Interviewer: What surface of the target does this antibody Fv cover?

Designer: A mostly helical face of the CRISPR-associated endoribonuclease Cas2, with neighbouring loops and a little strand. All structures and binding effects here are computed predictions; none is a laboratory measurement.

Interviewer: The target sequence is: MHVIIVYDVAEERVNKVNKFLRSYLHWIQNSVFRGDITQSQLQAIKDGIKGIIEEDYDSVTIYVLPSEKYLKVINIGIEKGTTDMIF

The starting Fv is: VH: QVQLVQSGAEVKKPGSSVKVSCKASGYIDETNPTNWVRQAPGQGLEYLGIIFAFADHANYNEKFKGRVTITADKSTSTAYMELSSLRSEDTAVYYCARDGDDPGGTLGAMGVWGQGTMVTVSS VL: DVVMTQSPLSLPVTLGQPASISCRSSQSVLNDRGQNLLYWFQQRPGQSPRRLIYQGSNRDSGVPDRFSGSGSGTDFTLKISRVEAEDVGVYYCMQDFQLPSTFGQGTKLEIK

Folding the sequences together gives this model.
């Protein structure tokens, strides 16, 4: 499956979330990651994020697609991250 | 404060494996990952990989993928690095380094280091 | 991989004189929160590395104030205002902007 993860996490926890997600996914920009993962990896990511965040204050949203081919990316303006992947 | 104590020096033959341990003690923030770094004699520092013990997840430098396995035992607060198919070029001091920081902080990479483990690979 | 380039690689210094070490990254290490994910380490002879500076310019607790870090994005500098005998060792910069984390080659500081 292909996932897009978008988060709004407090300053004292955000770098831990970012580093954890970099170990699974590709950083895109502005608290956004995406990549191909298995169902077991998705569960591990959810559990790991829960271990870091304060659920009453932090927000993490995971968009799940069957595969990357269902994702159309349109870049307007300056490219960020990798040359191929910008929201 | 957290302290990291590594296992003792090892002498190994080519083709064998080595497993180095890194035990954390003191105040431990379980969300801080442990990194592994090595240094060949007279050379610079080389990154091997990282373990997020709380999520049982490791990520490896691609240069070592297939030969390095990094694991953790949460019950003992111990991380392990295993290097297989040893060669003479693998002779180095192996360090664990935990993310962390000054008192009360949560910022920054590799704030605490183990004492290092000398691994000598010779025939 | 982000390539980290240090200069000089060898730095002989007279006691009490300043020292300056440059570190350049192959791409920006500035994150979207305005933090430079750039670190400086000191390795004294026979010892483990010790972090001196985190996130470009912040001194770790217990690090003497004669050490300072500056720079942003791709160009960083470690300065020692007055070199002391205990400062002998190898200094490394490191980026933690993306995995794998990568180190500069090291700068060997010696007393002349």
């Amino acid at each position: 499956m292909h996932v897009i993860i978008v988060y709004d996490v407090a300053e004292e926890r955000v770098n831990k979330v970012n580093k954890f997600l970099r170990s699974y996914l590709h950083w895109i920009q502005n608290s956004v990651f995406r990549g191909d993962i298995t169902q077991s990896q998705l569960q591990a990511i959810k559990d790991g994020i829960k271990g870091i965040i304060e659920e009453d204050y932090d927000s993490v949203t995971i968009y799940v697609l069957p595969s990357e081919k269902y994702l159309k990316v349109i870049n307007i303006g300056i490219e960020k991250g990798t040359t191929d992947m910008i929201f | 404060q957290v302290q990291l104590v590594q296992s003792g020096a090892e002498v190994k033959k080519p083709g064998s494996s080595v497993k180095v341990s890194c035990k954390a003690s003191g105040y431990i923030d379980e969300t801080n990952p442990t990194n592994w770094v090595r240094q060949a004699p007279g050379q610079g520092l080389e990154y091997l990989g990282i373990i997020f013990a709380f999520a049982d997840h490791a990520n490896y430098n691609e240069k070592f993928k297939g030969r390095v396995t990094i694991t953790a035992d949460k019950s003992t607060s111990t991380a392990y690095m295993e290097l297989s198919s040893l060669r003479s070029e693998d002779t180095a001091v192996y360090y664990c380094a935990r993310d962390g920081d000054d008192p009360g902080g949560t910022l920054g990479a590799m704030g605490v280091w183990g004492q290092g483990t000398m691994v000598t690979v010779s025939s | 991989d982000v390539v980290m380039t240090q200069s000089p690689l060898s730095l002989p210094v007279t006691l009490g004189q300043p020292a300056s070490i440059s570190c350049r990254s192959s791409q920006s290490v500035l994150n979207d929160r305005g933090q430079n994910l750039l670190y400086w380490f000191q390795q004294r002879p026979g010892q483990s590395p010790r972090r001196l500076i985190y996130q470009g310019s912040n001194r770790d607790s217990g690090v003497p104030d004669r050490f300072s870090g500056s720079g942003s994005g791709t160009d960083f500098t470690l300065k020692i205002s007055r070199v002391e005998a205990e400062d002998v060792g190898v200094y490394y910069c490191m980026q933690d902007f993306q995995l794998p984390s990568t180190f500069g080659q090291g700068t060997k500081l010696e007393i002349k």

Numbering is sequential along each chain. Binder residues carry VH or VL, and all others are the target's.

VH T31 hydrogen-bonds to K16, and VH H57 to S23 and Y24. Does VH T31Q with VH H57I help or hurt?

Designer: It hurts badly in the prediction, and no reliable pose emerges. Losing hydrogen bonds at both sites may be the cause. The starting design remains our baseline.

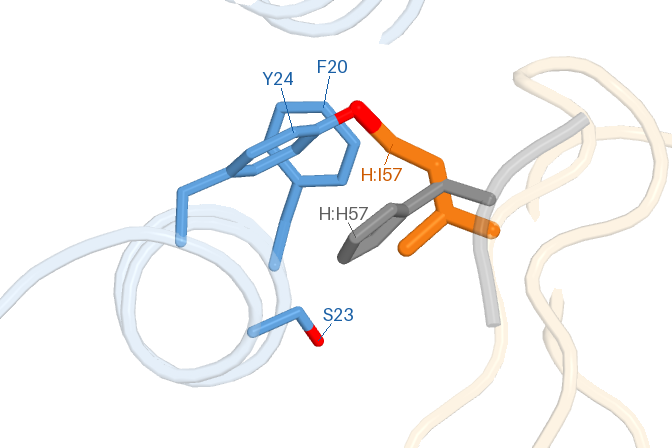
VH H57I near target F20, S23 and Y24, with the old side chain gray, the new one orange and target residues blue. These views use one predicted model apiece and draw its polar contacts as dashes; only those that persist from model to model count as bonds in the text.

Interviewer: Take VH H57M with VL F97G, where the phenylalanine rests against W27 and bonds through its backbone to R22. Is that variant a downgrade?

Designer: No, a predicted upgrade, and the new baseline. VH M57 lies against F20, Y24, A44 and I45, and its backbone bonds to Y24. VH F52 and VH A58 also gain contact with Y24, and VH N32 bonds to K16. VL G97 gives up W27 but keeps the R22 bond. Flexible methionine probably suits that hydrophobic patch, though either edit could contribute.

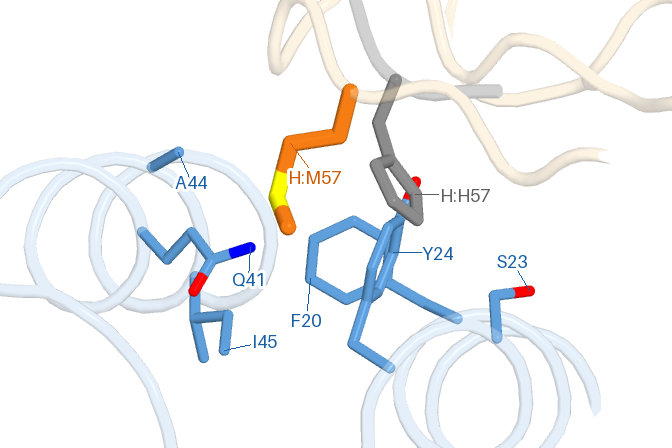
VH H57M with target F20, S23, Y24, A44 and I45.

Interviewer: VH M57I replaces that methionine, and VL N31G removes a side chain grazing N15. What happens to the interaction?

Designer: It is predicted to loosen, so the baseline stands. Isoleucine reaches Y24 and A44 but misses F20 and I45, and the backbone bonds to Y24 disappear. VL G31 only skims N30. Hydrophobicity alone seems insufficient when the side chain is shorter and branched.

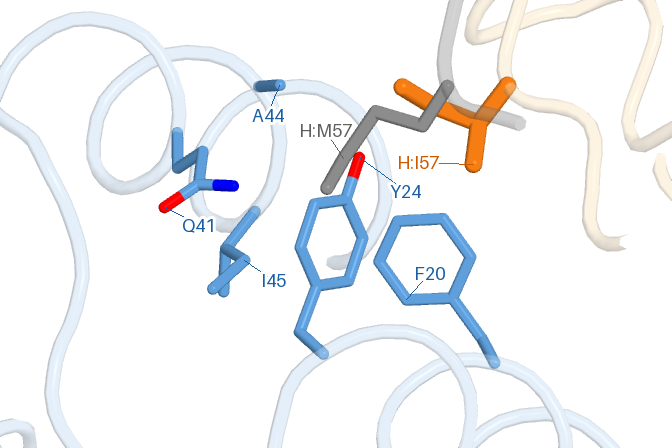
VH M57I with target F20, Y24, A44 and I45.

Interviewer: VH G105 brushes N15 and K16, and VL Q35 brushes N15. Would VH G105N with VL Q35I be worth keeping?

Designer: No, modelled binding declines. The asparagine finds no lasting partner and the isoleucine still only grazes N15, although VH L107 now leans on N15. These contacts don't explain the decline.

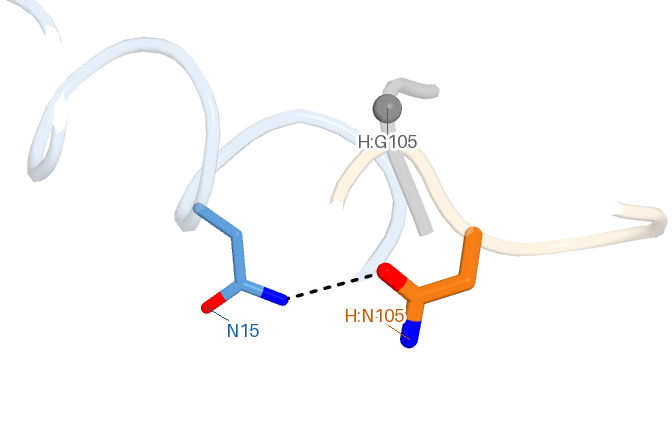
VH G105N near target N15, with the old binder laid onto the new pose.

Interviewer: VH D29 forms a salt bridge with K16, while VH F54 sits against F20, G48 and I52. Do VH D29L and VH F54L together help or hurt?

Designer: They hurt predicted binding severely, leaving no dependable pose. Leucine supplies neither a negative charge nor a broad ring, and either loss could matter.

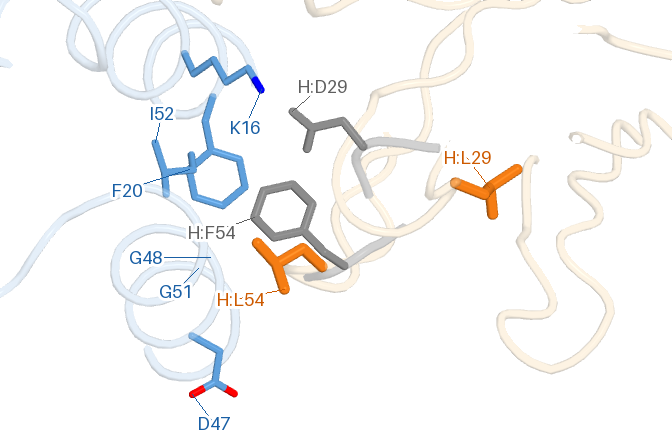
VH F54L and VH D29L near target K16, F20, G48 and I52, with the variant laid onto the earlier design's pose.

Interviewer: VH A55 touches F20. VL D32 contacts N30 and hydrogen-bonds to W27 and the S31 backbone. Should VH A55G with VL D32L count as a downgrade?

Designer: Yes, a large computed downgrade, with the binding geometry uncertain. Glycine removes the methyl group beside F20, and leucine's side chain cannot hydrogen-bond, so both sites may suffer.

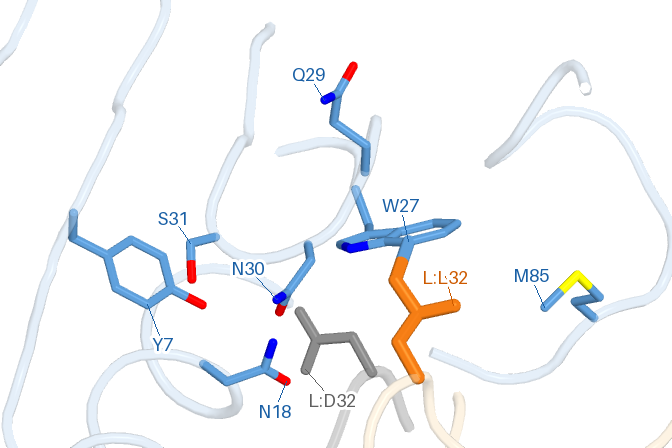
VL D32L with target W27, N30 and S31.

Interviewer: Say what VH F54H with VH T106D does. The phenylalanine covers F20, G48 and I52, and the threonine just reaches N15.

Designer: The pair tightens the modelled interaction and joins the baseline. VH H54 sits on G48 and hydrogen-bonds to its backbone, while VH D106 bonds to N15. VL R33 gains a salt bridge with E11 and VL N31 meets F87, though bonds from VH A58 to Y24 and VL D32 to S31 go. Glycine leaves the target backbone accessible, which may suit a polar ring, but the two edits' effects can't be separated.

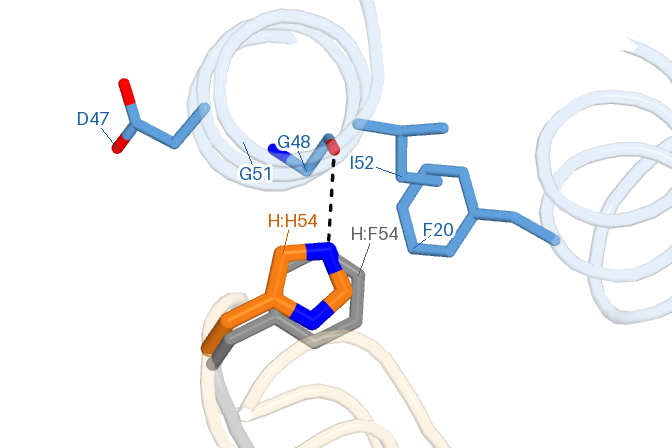
VH F54H with target F20, G48 and I52.

Interviewer: VH G100 has no stable contact with the target. Would VH G100D alone be worth adopting?

Designer: Yes, predicted binding improves, so it enters the baseline. The aspartate has no stable contact either. Elsewhere, VH L107 settles against N15 and K19, and VH N59 against S23, while the VH D106 bond and the recent E11 and F87 contacts vanish. The effect looks indirect, perhaps through a less flexible loop or attraction to the target's lysines.

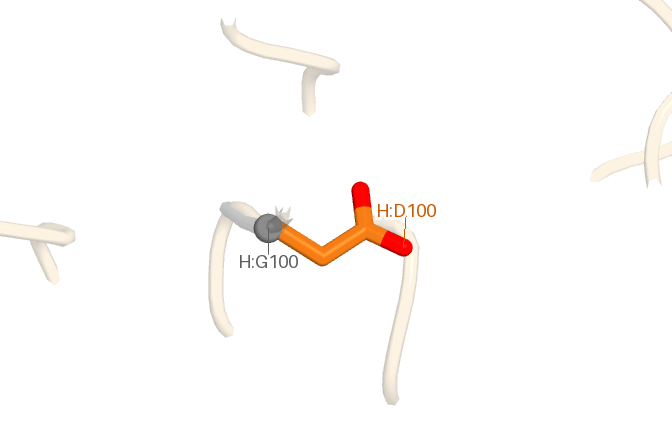
VH G100D, with no target residue close enough to be drawn.

Interviewer: VH M57 spans F20, Y24, A44 and I45, and the VL G97 backbone bonds to R22. Does VH M57H with VL G97Y help or hurt?

Designer: It hurts, by the prediction. Histidine recovers its bonds to S23 and Y24 but leaves F20, A44 and I45, and VH F52 loses Y24. VL Y97 simply keeps the R22 bond. Filling the patch appears more valuable than those polar bonds.

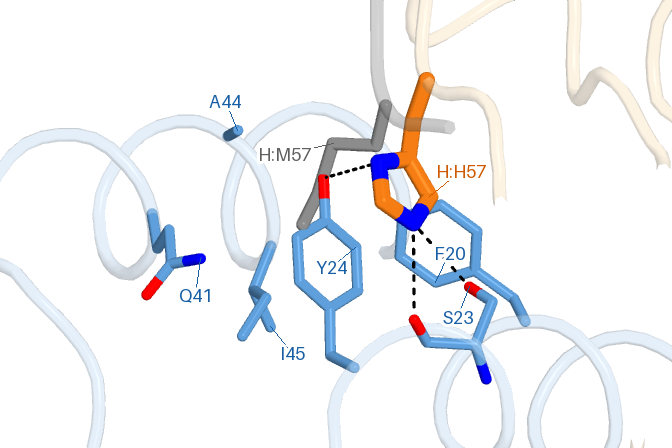
VH M57H with target F20, S23, Y24, A44 and I45.

Interviewer: VH T31 bonds to K16 and now touches G51 and I52, while VH A55 meets F20. Is VH T31I with VH A55S a step down?

Designer: Yes, a predicted downgrade. Isoleucine touches all three of threonine's partners but cannot form the K16 bond. Serine still meets F20, bringing a hydroxyl to a nonpolar ring. Each plausibly has the less suitable polarity for its site.

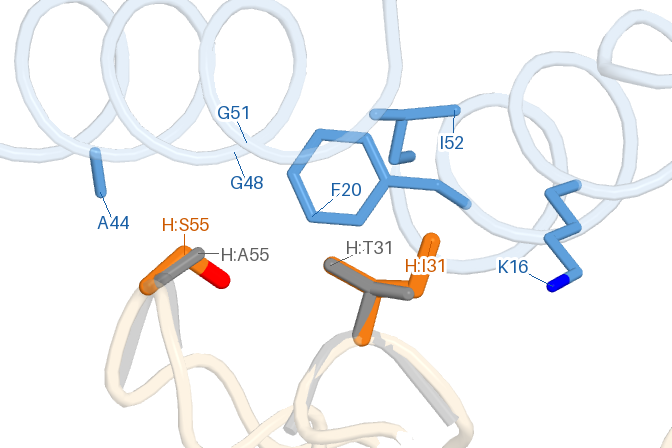
VH T31I and VH A55S with target K16, F20, G51 and I52.

Interviewer: VH I50 grazes K19, and VH D99 forms a salt bridge with it. What do VH I50E and VH D99W do to the interaction?

Designer: They loosen it greatly in the model, and the pose shifts. VH E50 takes over the salt bridge, and tryptophan lies across N15, K16 and K19. Some contacts appear elsewhere, but VH F52 loses Y24, VH M57 its backbone bond there, and VH L107 its hold on K19. Moving the charge and adding bulk probably disturbs the wider fit.

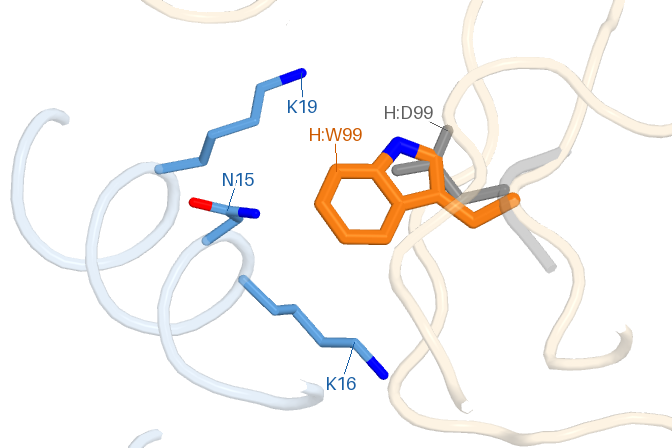
VH D99W near target N15, K16 and K19, with the old binder laid onto the new pose.

Interviewer: VH M57K changes the methionine on the hydrophobic patch, and VL N31K an asparagine skimming N15. Is this variant worth keeping?

Designer: No, expected binding declines. VH K57 touches S23 and Y24 and bonds to the S23 backbone, abandoning F20, A44 and I45. VL K31 rests on W27. Lysine has the length, but its charge likely keeps it off the patch.

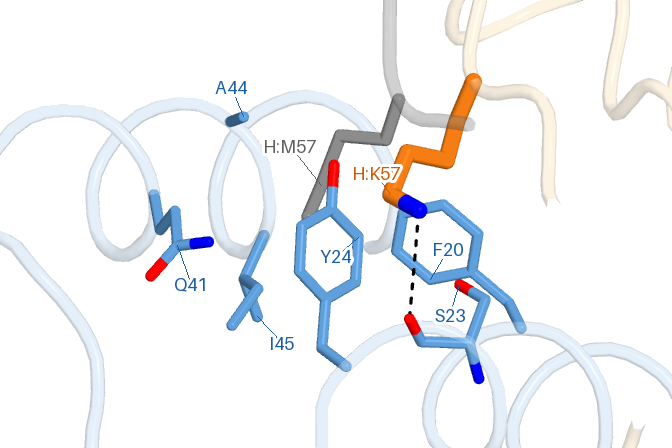
VH M57K with target F20, S23, Y24, A44 and I45.

Interviewer: VH F52 presses against K19, F20 and Y24, and VH G105 now brushes E12. Do VH F52D and VH G105S help or hurt?

Designer: The pair is predicted to hurt greatly, with no trustworthy pose. I suspect the lost ring: aspartate might attract K19, but it is a poor neighbour for two aromatic residues.

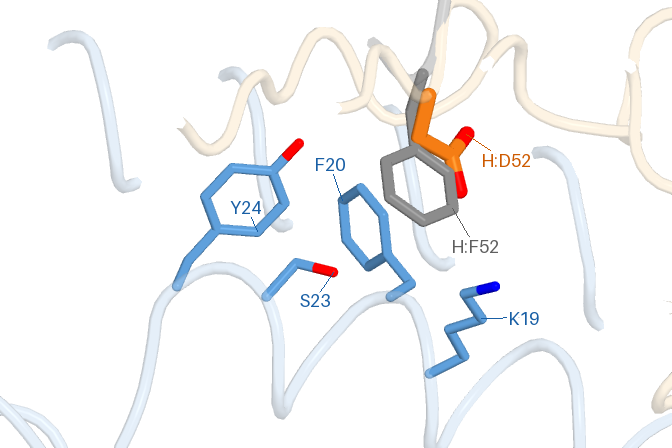
VH F52D near target K19, F20 and Y24, with the variant laid onto the earlier design's pose.

Interviewer: VH N59 touches S23 and hydrogen-bonds to its backbone. Is VH N59Y a downgrade from the baseline?

Designer: Yes, a computed downgrade. Tyrosine makes only glancing contact with S23 and Y24. The compact amide probably places a hydrogen bond that the bulky ring cannot reproduce.

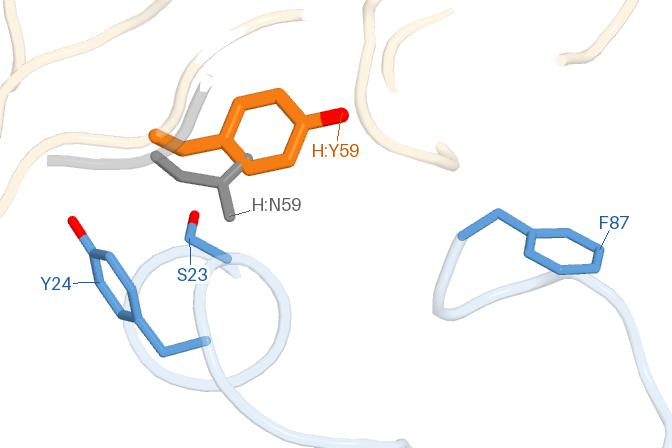
VH N59Y with target S23, Y24 and F87.

Interviewer: VH A55L enlarges the alanine against F20, and VH N59E replaces that amide at S23. Say what they do.

Designer: They sharply loosen the predicted interaction, and no clear pose remains. Leucine may crowd F20, while glutamate's charged side chain cannot donate a hydrogen bond to the backbone.

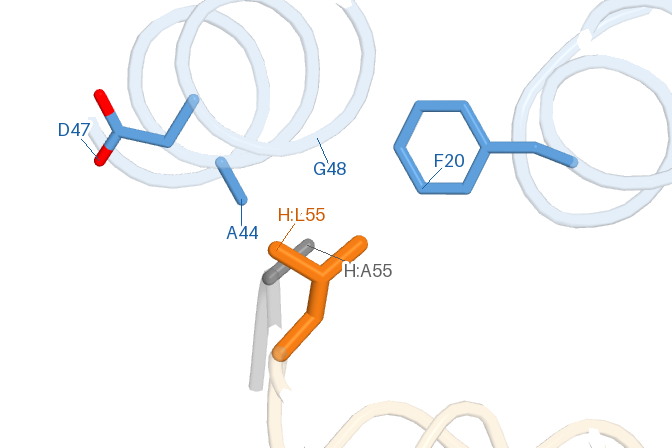
VH A55L with target F20, A44, D47 and G48.

Interviewer: Which design comes out best overall?

Designer: The one carrying VH F54H, VH H57M, VH G100D, VH T106D and VL F97G. Its predicted binding is far better than the start's, and its interface is modelled with confidence.

Its sequence is: VH: QVQLVQSGAEVKKPGSSVKVSCKASGYIDETNPTNWVRQAPGQGLEYLGIIFAHADMANYNEKFKGRVTITADKSTSTAYMELSSLRSEDTAVYYCARDDDDPGGDLGAMGVWGQGTMVTVSS VL: DVVMTQSPLSLPVTLGQPASISCRSSQSVLNDRGQNLLYWFQQRPGQSPRRLIYQGSNRDSGVPDRFSGSGSGTDFTLKISRVEAEDVGVYYCMQDGQLPSTFGQGTKLEIK

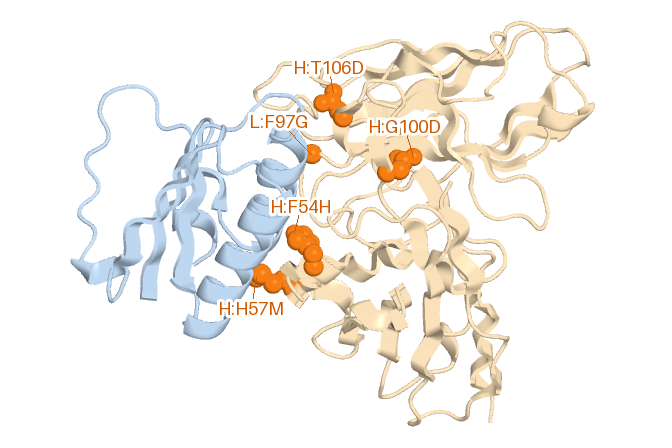
The whole final complex, with the target pale blue, the binder pale orange and side chains that differ from the start as orange spheres.

Interviewer: What does this target want from a binder?

Designer: The predictions favor nonpolar cover around F20 and Y24: an aromatic ring at VH 52, a small alanine at VH 55, and a long, flexible, uncharged methionine at VH 57 that extends to A44 and I45. At the edges they favor hydrogen bonds to the target backbone, from VH H54 to G48 and from VH N59 to S23.

They also favor acidic and polar partners for the lysines. K16 pairs with VH D29 and VH D101 and bonds to VH T31 and VH N32. K19 pairs with VH D99 and VL D96, and VH L107 lies along both lysines. Aspartate at VH 100 seems to help indirectly, and R22 is held by the backbone of VL D96 and VL G97.

The predictions argue against charge on the hydrophobic patch, extra bulk at VH 55, VH 59 or VH 99, and hydrophobic replacements for the lysines' polar partners. Only the edits at VH 100 and the tyrosine at VH 59 stand alone, so the other preferences are inferences from paired edits and modelled contacts.